Minibinder variants against a winged helix-turn-helix regulator

The target is a winged helix-turn-helix transcriptional regulator from Pseudomonadota. Its binding site spans two helices, the loop between them and a neighbouring pair of strands.

Target sequence: MRHLDSSHIHQLADMFRLLGDPSRLRLVVTLCGGALPATTAAEAAGLSPQLASHHLRLLKAARLVRGIRHGRQIFYDVADDHVRHMLADMAAHVAEPHKEDSALDDHLEHTA

The starting design is a three-helix minibinder of 63 residues: SREEMERDFGPRSAAFIEAVLEILREMRRRGEPPDADLSDEDWGRFIAAANELADELERRRAQ

Predicted starting complex, target first:
């Protein structure tokens, strides 16, 4: 892993902060399946066009998604496979059963 | 347009947009289009279904 400098830490923190909003997160996870026109992405995420447009601008500025002009439409995709794989891994983690934490009973039967 | 989609975005995205549009069309037919009231659970089922259908569409093209 490359060493992260301080500007990279702040960029990474901003990316996670933006993903901490449920409607922005829905939009990015939707796009993990493949590129979509902006209006289709909004509908698939259950968002108004105005809210989706606002989120996509923020996500693009943070390099979580990229915009691609195709004909008369703008398509959006996740920025790269790093973003896609990170979100897929976190989704799998959340869906797995929790492993129990160790629990110790401080009352041992044979201690005074 | 389909050829353009595959050229510009690859076969996965071409399959995914087709899958998403198909499911949205079906939801509209049933009077249940996604909107601001879409629950997280229903959205998750929608996205899982869209990805599964995209996988099928890609497999059909590969054969």
């Amino acid at each position: 892993m490359r060493h992260l400098d301080s500007s990279h830490i702040h960029q990474l923190a901003d990316m996670f902060r933006l993903l901490g909003d449920p409607s922005r997160l829905r939009l990015v996870v939707t796009l993990c399946g493949g590129a979509l026109p902006a209006t289709t992405a909004a509908e698939a995420a259950g968002l108004s066009p105005q809210l989706a447009s606002h989120h996509l601008r923020l996500l693009k500025a943070a390099r979580l998604v990229r915009g691609i002009r195709h004909g008369r439409q703008i398509f959006y995709d996740v920025a790269d496979d790093h973003v896609r794989h990170m979100l897929a891994d976190m989704a799998a983690h959340v869906a797995e059963p929790h492993k129990e934490d160790s629990a110790l009973d401080d009352h041992l039967e044979h201690t005074a | 347009s389909r050829e353009e989609m595959e050229r510009d975005f690859g076969p996965r995205s071409a399959a995914f947009i087709e899958a998403v549009l198909e499911i949205l069309r079906e939801m509209r037919r049933r009077g249940e289009p996604p909107d601001a009231d879409l629950s997280d659970e229903d959205w998750g089922r929608f996205i899982a279904a869209a990805n599964e259908l995209a996988d099928e569409l890609e497999r059909r093209r590969a054969q």

All structures here are models, and the effect of each replacement on binding is computed rather than measured. Each candidate is made from the best design so far and compared with it.

The first candidate combines E4D and F46V. Binder Glu4 only grazes target His70, while Phe46 rests on target Ala44. Computed binding goes down sharply, and no reliable complex emerges. Valine may be too short to reach Ala44, although the two effects cannot be separated.

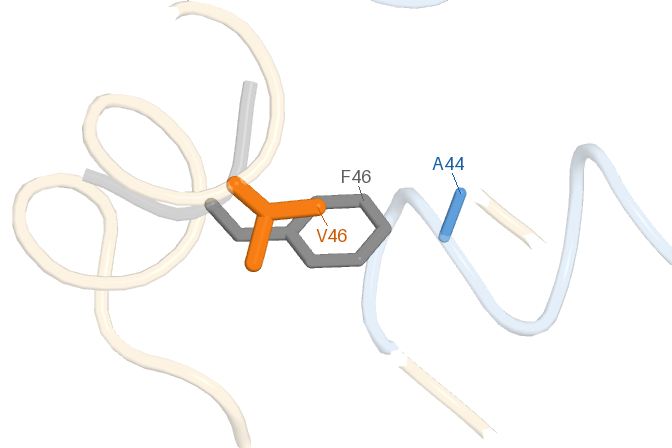
F46V overlaid on the earlier pose beside target Ala44, with the old side chain gray, the new one orange and the target blue. The close-ups each come from a single predicted structure, whose polar contacts are dashed; some don't hold up in repeat predictions, and the text doesn't count them.

Next come F9R and I17L. Binder Phe9 lies against target Ala35, Ile68, His70 and Phe75, and Ile17 against target Leu36, Pro37 and Phe75. The predicted loss is large, leaving the binder's placement uncertain. A charged arginine probably suits this mostly nonpolar patch poorly.

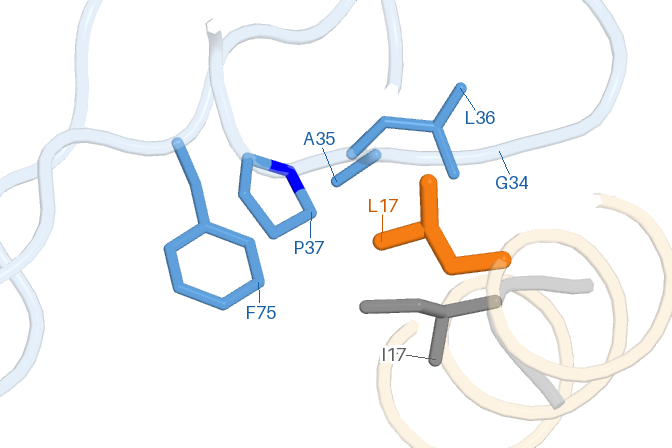
I17L overlaid on the earlier pose, near target Leu36, Pro37 and Phe75.

S13M and F16L alter the binder's second helix. Ser13 sits against target Gly34 and Ala35, hydrogen bonding to the latter's backbone, and Phe16 covers target Gly33, Gly34 and Leu36. The modelled interface deteriorates severely, with no dependable pose. Methionine may crowd the loop, and leucine lacks a flat face to lay over the glycines.

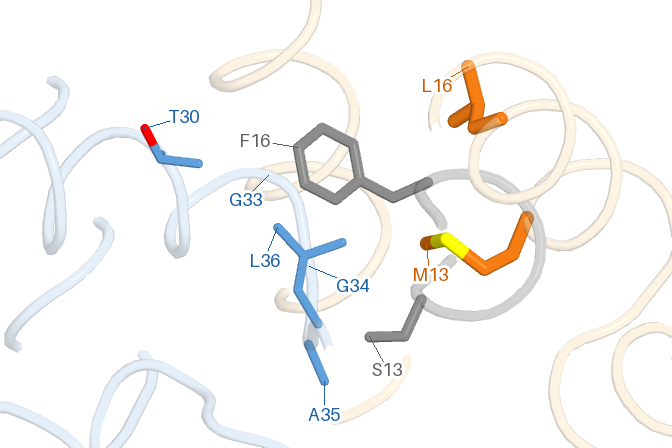
S13M and F16L overlaid on the earlier pose, along target Gly33 to Leu36.

F9Y and F16R change the binder rings that touch target Ile68 and Leu36, respectively. This candidate is predicted to bind far more weakly and cannot be placed with confidence. Burying a hydroxyl and a charge could both be costly.

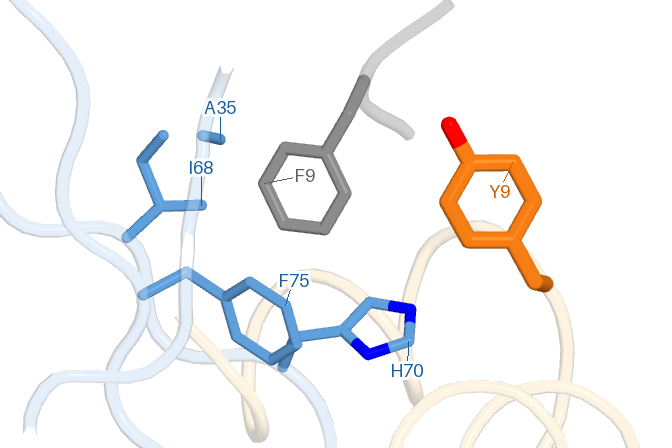
F9Y overlaid on the earlier pose, among target Ala35, Ile68, His70 and Phe75.

F16H and I17P replace neighbours that share target Leu36. A large predicted loss follows, without a trustworthy complex. Proline probably disturbs the binder's second helix, while histidine offers a smaller, more polar ring.

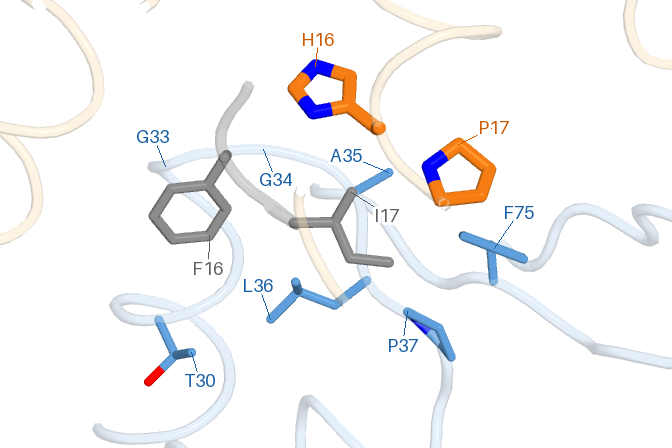
F16H and I17P overlaid on the earlier pose, near target Gly33, Leu36 and Pro37.

F9V shortens a side chain facing the target's strands, and D35V changes a binder loop residue that brushes target Gly46. Computed binding drops steeply, and the pose is unresolved. Valine at position 9 may be too small to cover target Ile68 and Phe75.

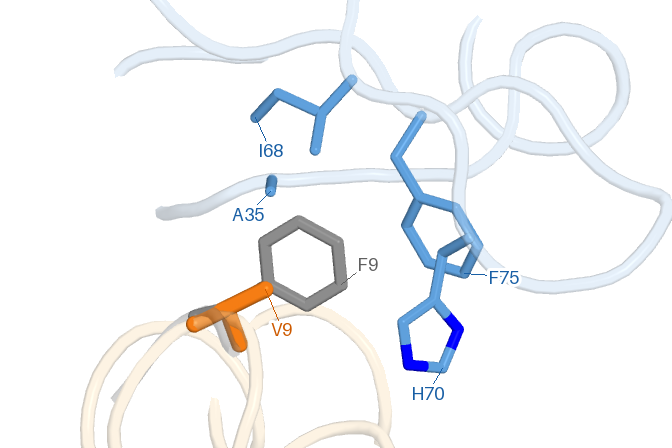
F9V overlaid on the earlier pose, facing target Ile68, His70 and Phe75.

F16S and D40W replace the ring over the target's glycines and the aspartate that forms a salt bridge with target Arg26. The modelled interface deteriorates greatly, with no clear docking. Losing the ring, the charge pair or both could account for this.

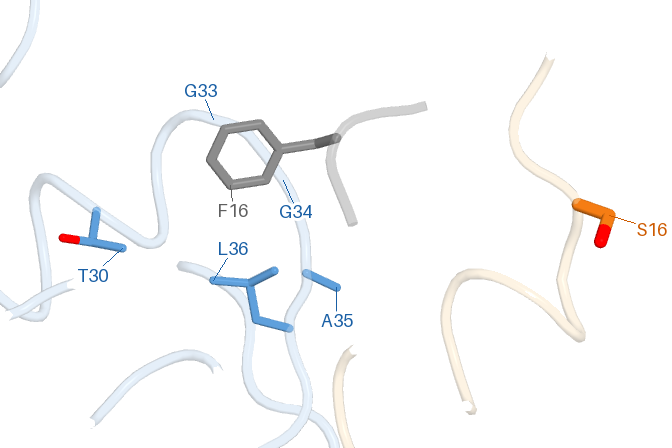
F16S overlaid on the earlier pose, beside target Gly33, Gly34 and Leu36.

M5L comes with D55T. Binder Met5 touches target Phe75, whereas Asp55 has no lasting partner on the target. Predicted binding is much weaker, and no reliable contacts are available to explain why. The starting design remains the best so far.

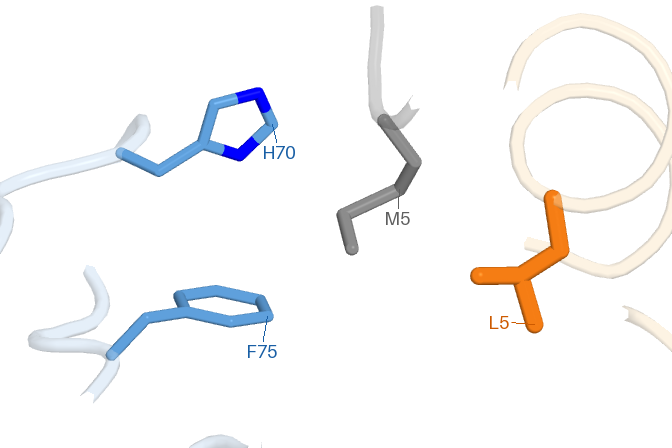
M5L overlaid on the earlier pose, near target His70 and Phe75.

D8T and I17Y follow. Binder Asp8 leans on and hydrogen bonds to target His70, and Ile17 meets target Leu36, Pro37 and Phe75. Computed binding goes up sharply, and both replacements are carried forward. Thr8 keeps the hydrogen bond, while Tyr17 retains the isoleucine's partners and also reaches target Thr40. The larger ring plausibly fills the space between the target's loop, helix and strand more completely, though threonine may share the credit.

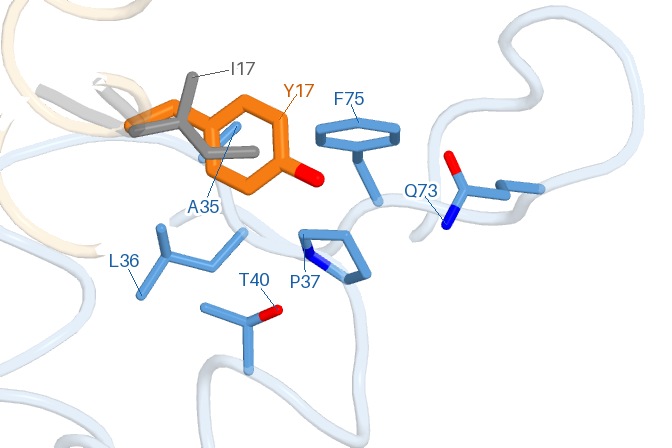
I17Y among target Leu36, Pro37, Thr40 and Phe75.

Y17I removes that ring from target Thr40 and its neighbours. It is paired with L38D, at a binder loop residue that touches target Gly46 and hydrogen bonds through its backbone to target Arg26. The result is a large predicted loss and an uncertain pose. This fits a preference for tyrosine at position 17, but the new charge may also matter.

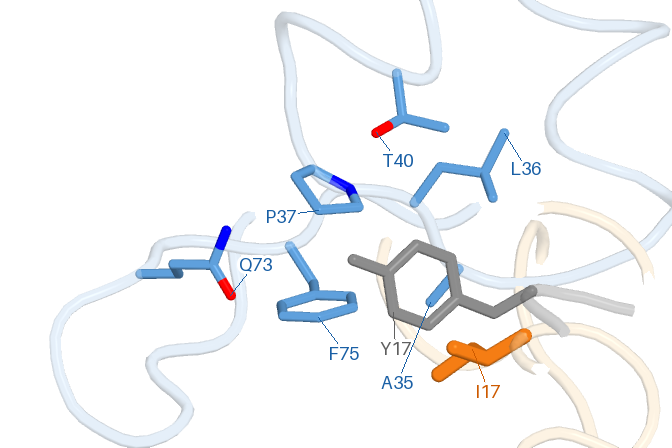
Y17I overlaid on the earlier pose, near target Leu36, Pro37, Thr40 and Phe75.

M5F and W43H act on different binder helices. Met5 now touches target His70 and Phe75, while Trp43 lies against target Arg26, Val29 and Ala45 and hydrogen bonds to Thr30. Computed binding falls a long way, with no convincing complex. Histidine probably cannot span the surface that tryptophan covers, and phenylalanine may fit less readily than flexible methionine.

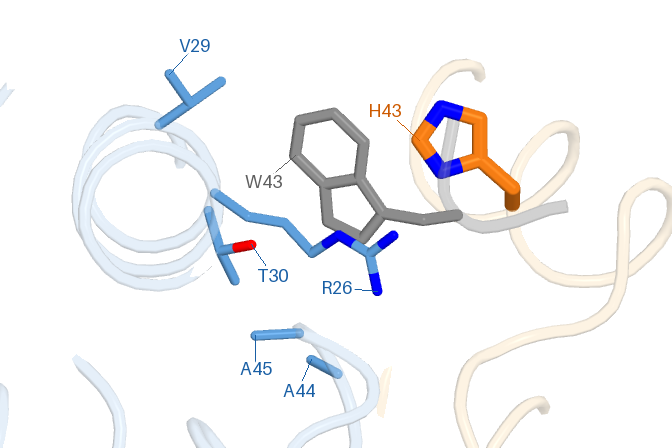
W43H overlaid on the earlier pose, by target Arg26, Val29, Thr30 and Ala45.

Another candidate pairs F9Y, at the ring touching target Ala35, Ile68, His70 and Phe75, with D40E, at the salt bridge to target Arg26. The modelled interface deteriorates greatly. Binder Tyr9 gains a hydrogen bond to the backbone of Ile68 but leaves His70, and Glu40 hardly meets Arg26. The binder shifts, and its Thr8 loses the hydrogen bond to target His70. Even chemically similar replacements seem able to upset the fit when they add length.

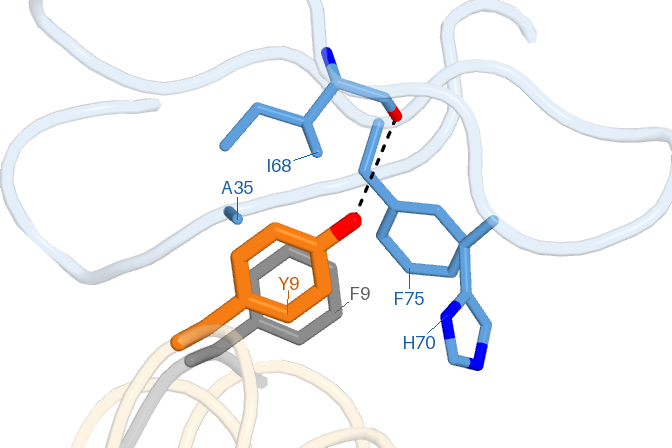
F9Y with target Ala35, Ile68, His70 and Phe75.

F9I and F16Y replace the phenylalanines facing the target's strands and its glycine loop, respectively. This candidate is predicted to bind more tightly, and both replacements are kept. Binder Ile9 holds target Ile68 and Phe75 but gives up Ala35 and His70, against which binder Ser13 and Thr8, respectively, now settle. Tyr16 still covers the loop and adds a hydrogen bond to the backbone of target Thr30, while binder Trp43 loses contact with target Ala45. A hydroxyl that finds a partner without sacrificing the ring is a likely benefit, although neither replacement is tested alone.

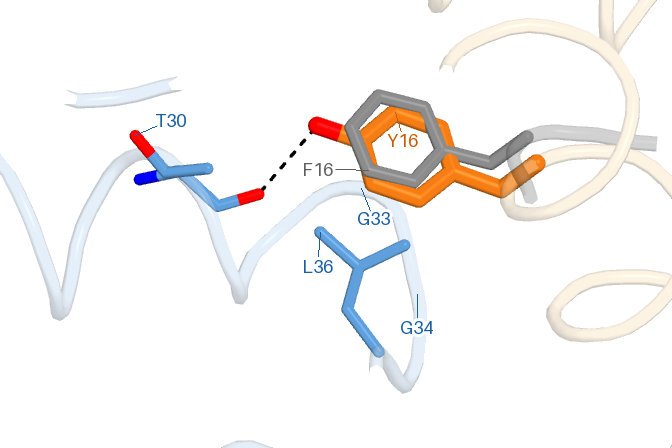
F16Y with target Thr30, Gly33, Gly34 and Leu36.

I9Y and F46W enlarge the isoleucine on target Ile68 and Phe75 and the phenylalanine on target Ala44. Computed binding goes down. Binder Tyr9 adds target His70 to its contacts as binder Met5 loses it, and Trp46 makes no steady contact, although binder Trp43 regains target Ala45. Tyrosine may displace the methionine, and tryptophan may be too bulky to sit on Ala44.

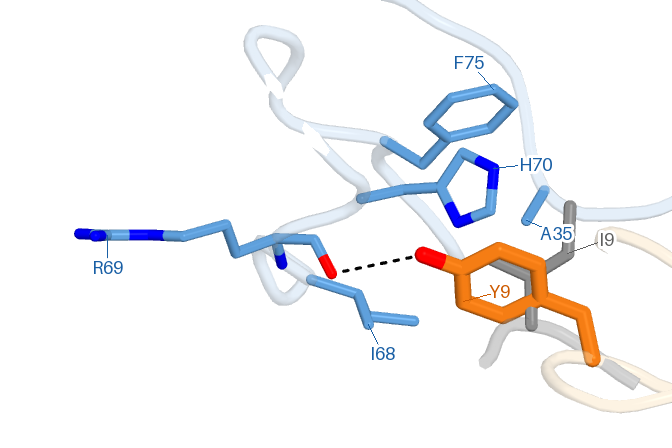
I9Y beside target Ile68, His70 and Phe75.

R12L and Y16I replace binder residues that hydrogen bond to the target backbone at Gly33 and Thr30, respectively. The predicted loss is large, and the binder has no well-defined placement. Neither new side chain can form such a bond, which probably contributes, along with the missing ring.

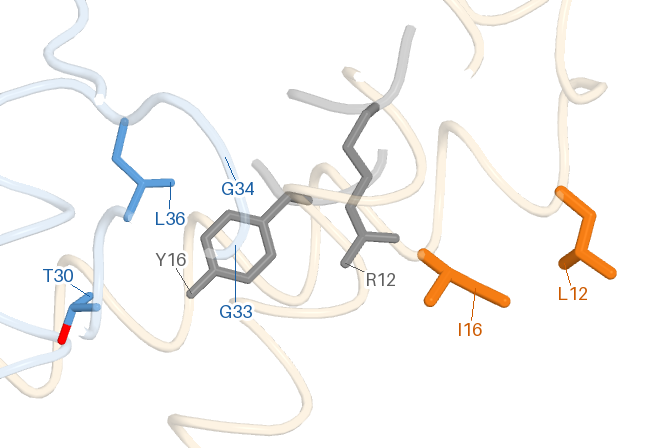
R12L and Y16I overlaid on the earlier pose, near target Thr30, Gly33, Gly34 and Leu36.

T8I and D40G change the threonine hydrogen bonded to target His70 and the aspartate paired with target Arg26. The candidate is predicted to bind more weakly. Binder Ile8 still rests on His70 but cannot hydrogen bond to it, and Gly40 scarcely reaches Arg26. Either missing polar interaction could explain the decline.

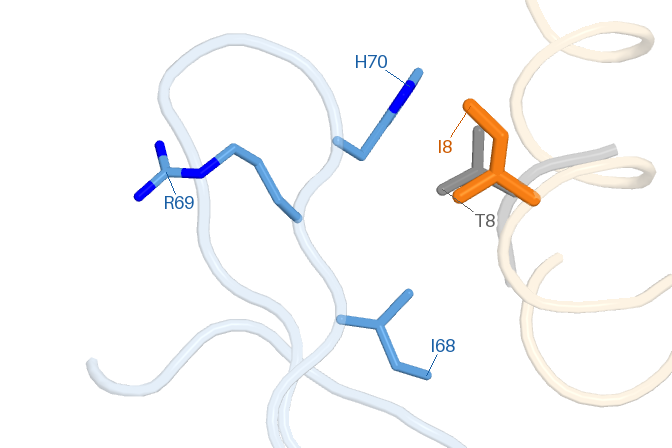
T8I beside target Ile68, Arg69 and His70.

The best design overall carries D8T, F9I, F16Y and I17Y. Its interface is modelled with confidence, and it is predicted to bind far more tightly than the starting design.

Final sequence: SREEMERTIGPRSAAYYEAVLEILREMRRRGEPPDADLSDEDWGRFIAAANELADELERRRAQ

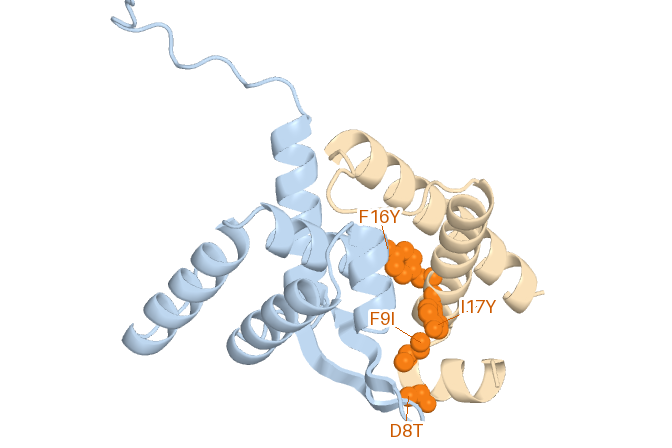
The final complex, with the target pale blue, the binder pale orange and the side chains that differ from the start as orange spheres.

Because all replacements come in pairs, preferences at single positions are inferences. The predictions favor tyrosines at binder positions 16 and 17, one covering the target's glycine loop and bonding to the Thr30 backbone, the other spanning target Leu36, Pro37, Thr40 and Phe75. Against the strands, they favor flexible Met5, a hydrogen-bonding Thr8 and a nonpolar isoleucine or phenylalanine at position 9. Binder Arg12 and the small Ser13 engage the target loop's backbone, Trp43 and Phe46 cover its helices, and Asp40 supplies a short acidic partner for target Arg26. The predictions argue against smaller or charged side chains at binder position 16, proline at 17, tyrosine, arginine or valine at 9, resized rings at 43 and 46, and loss of the Asp40 salt bridge.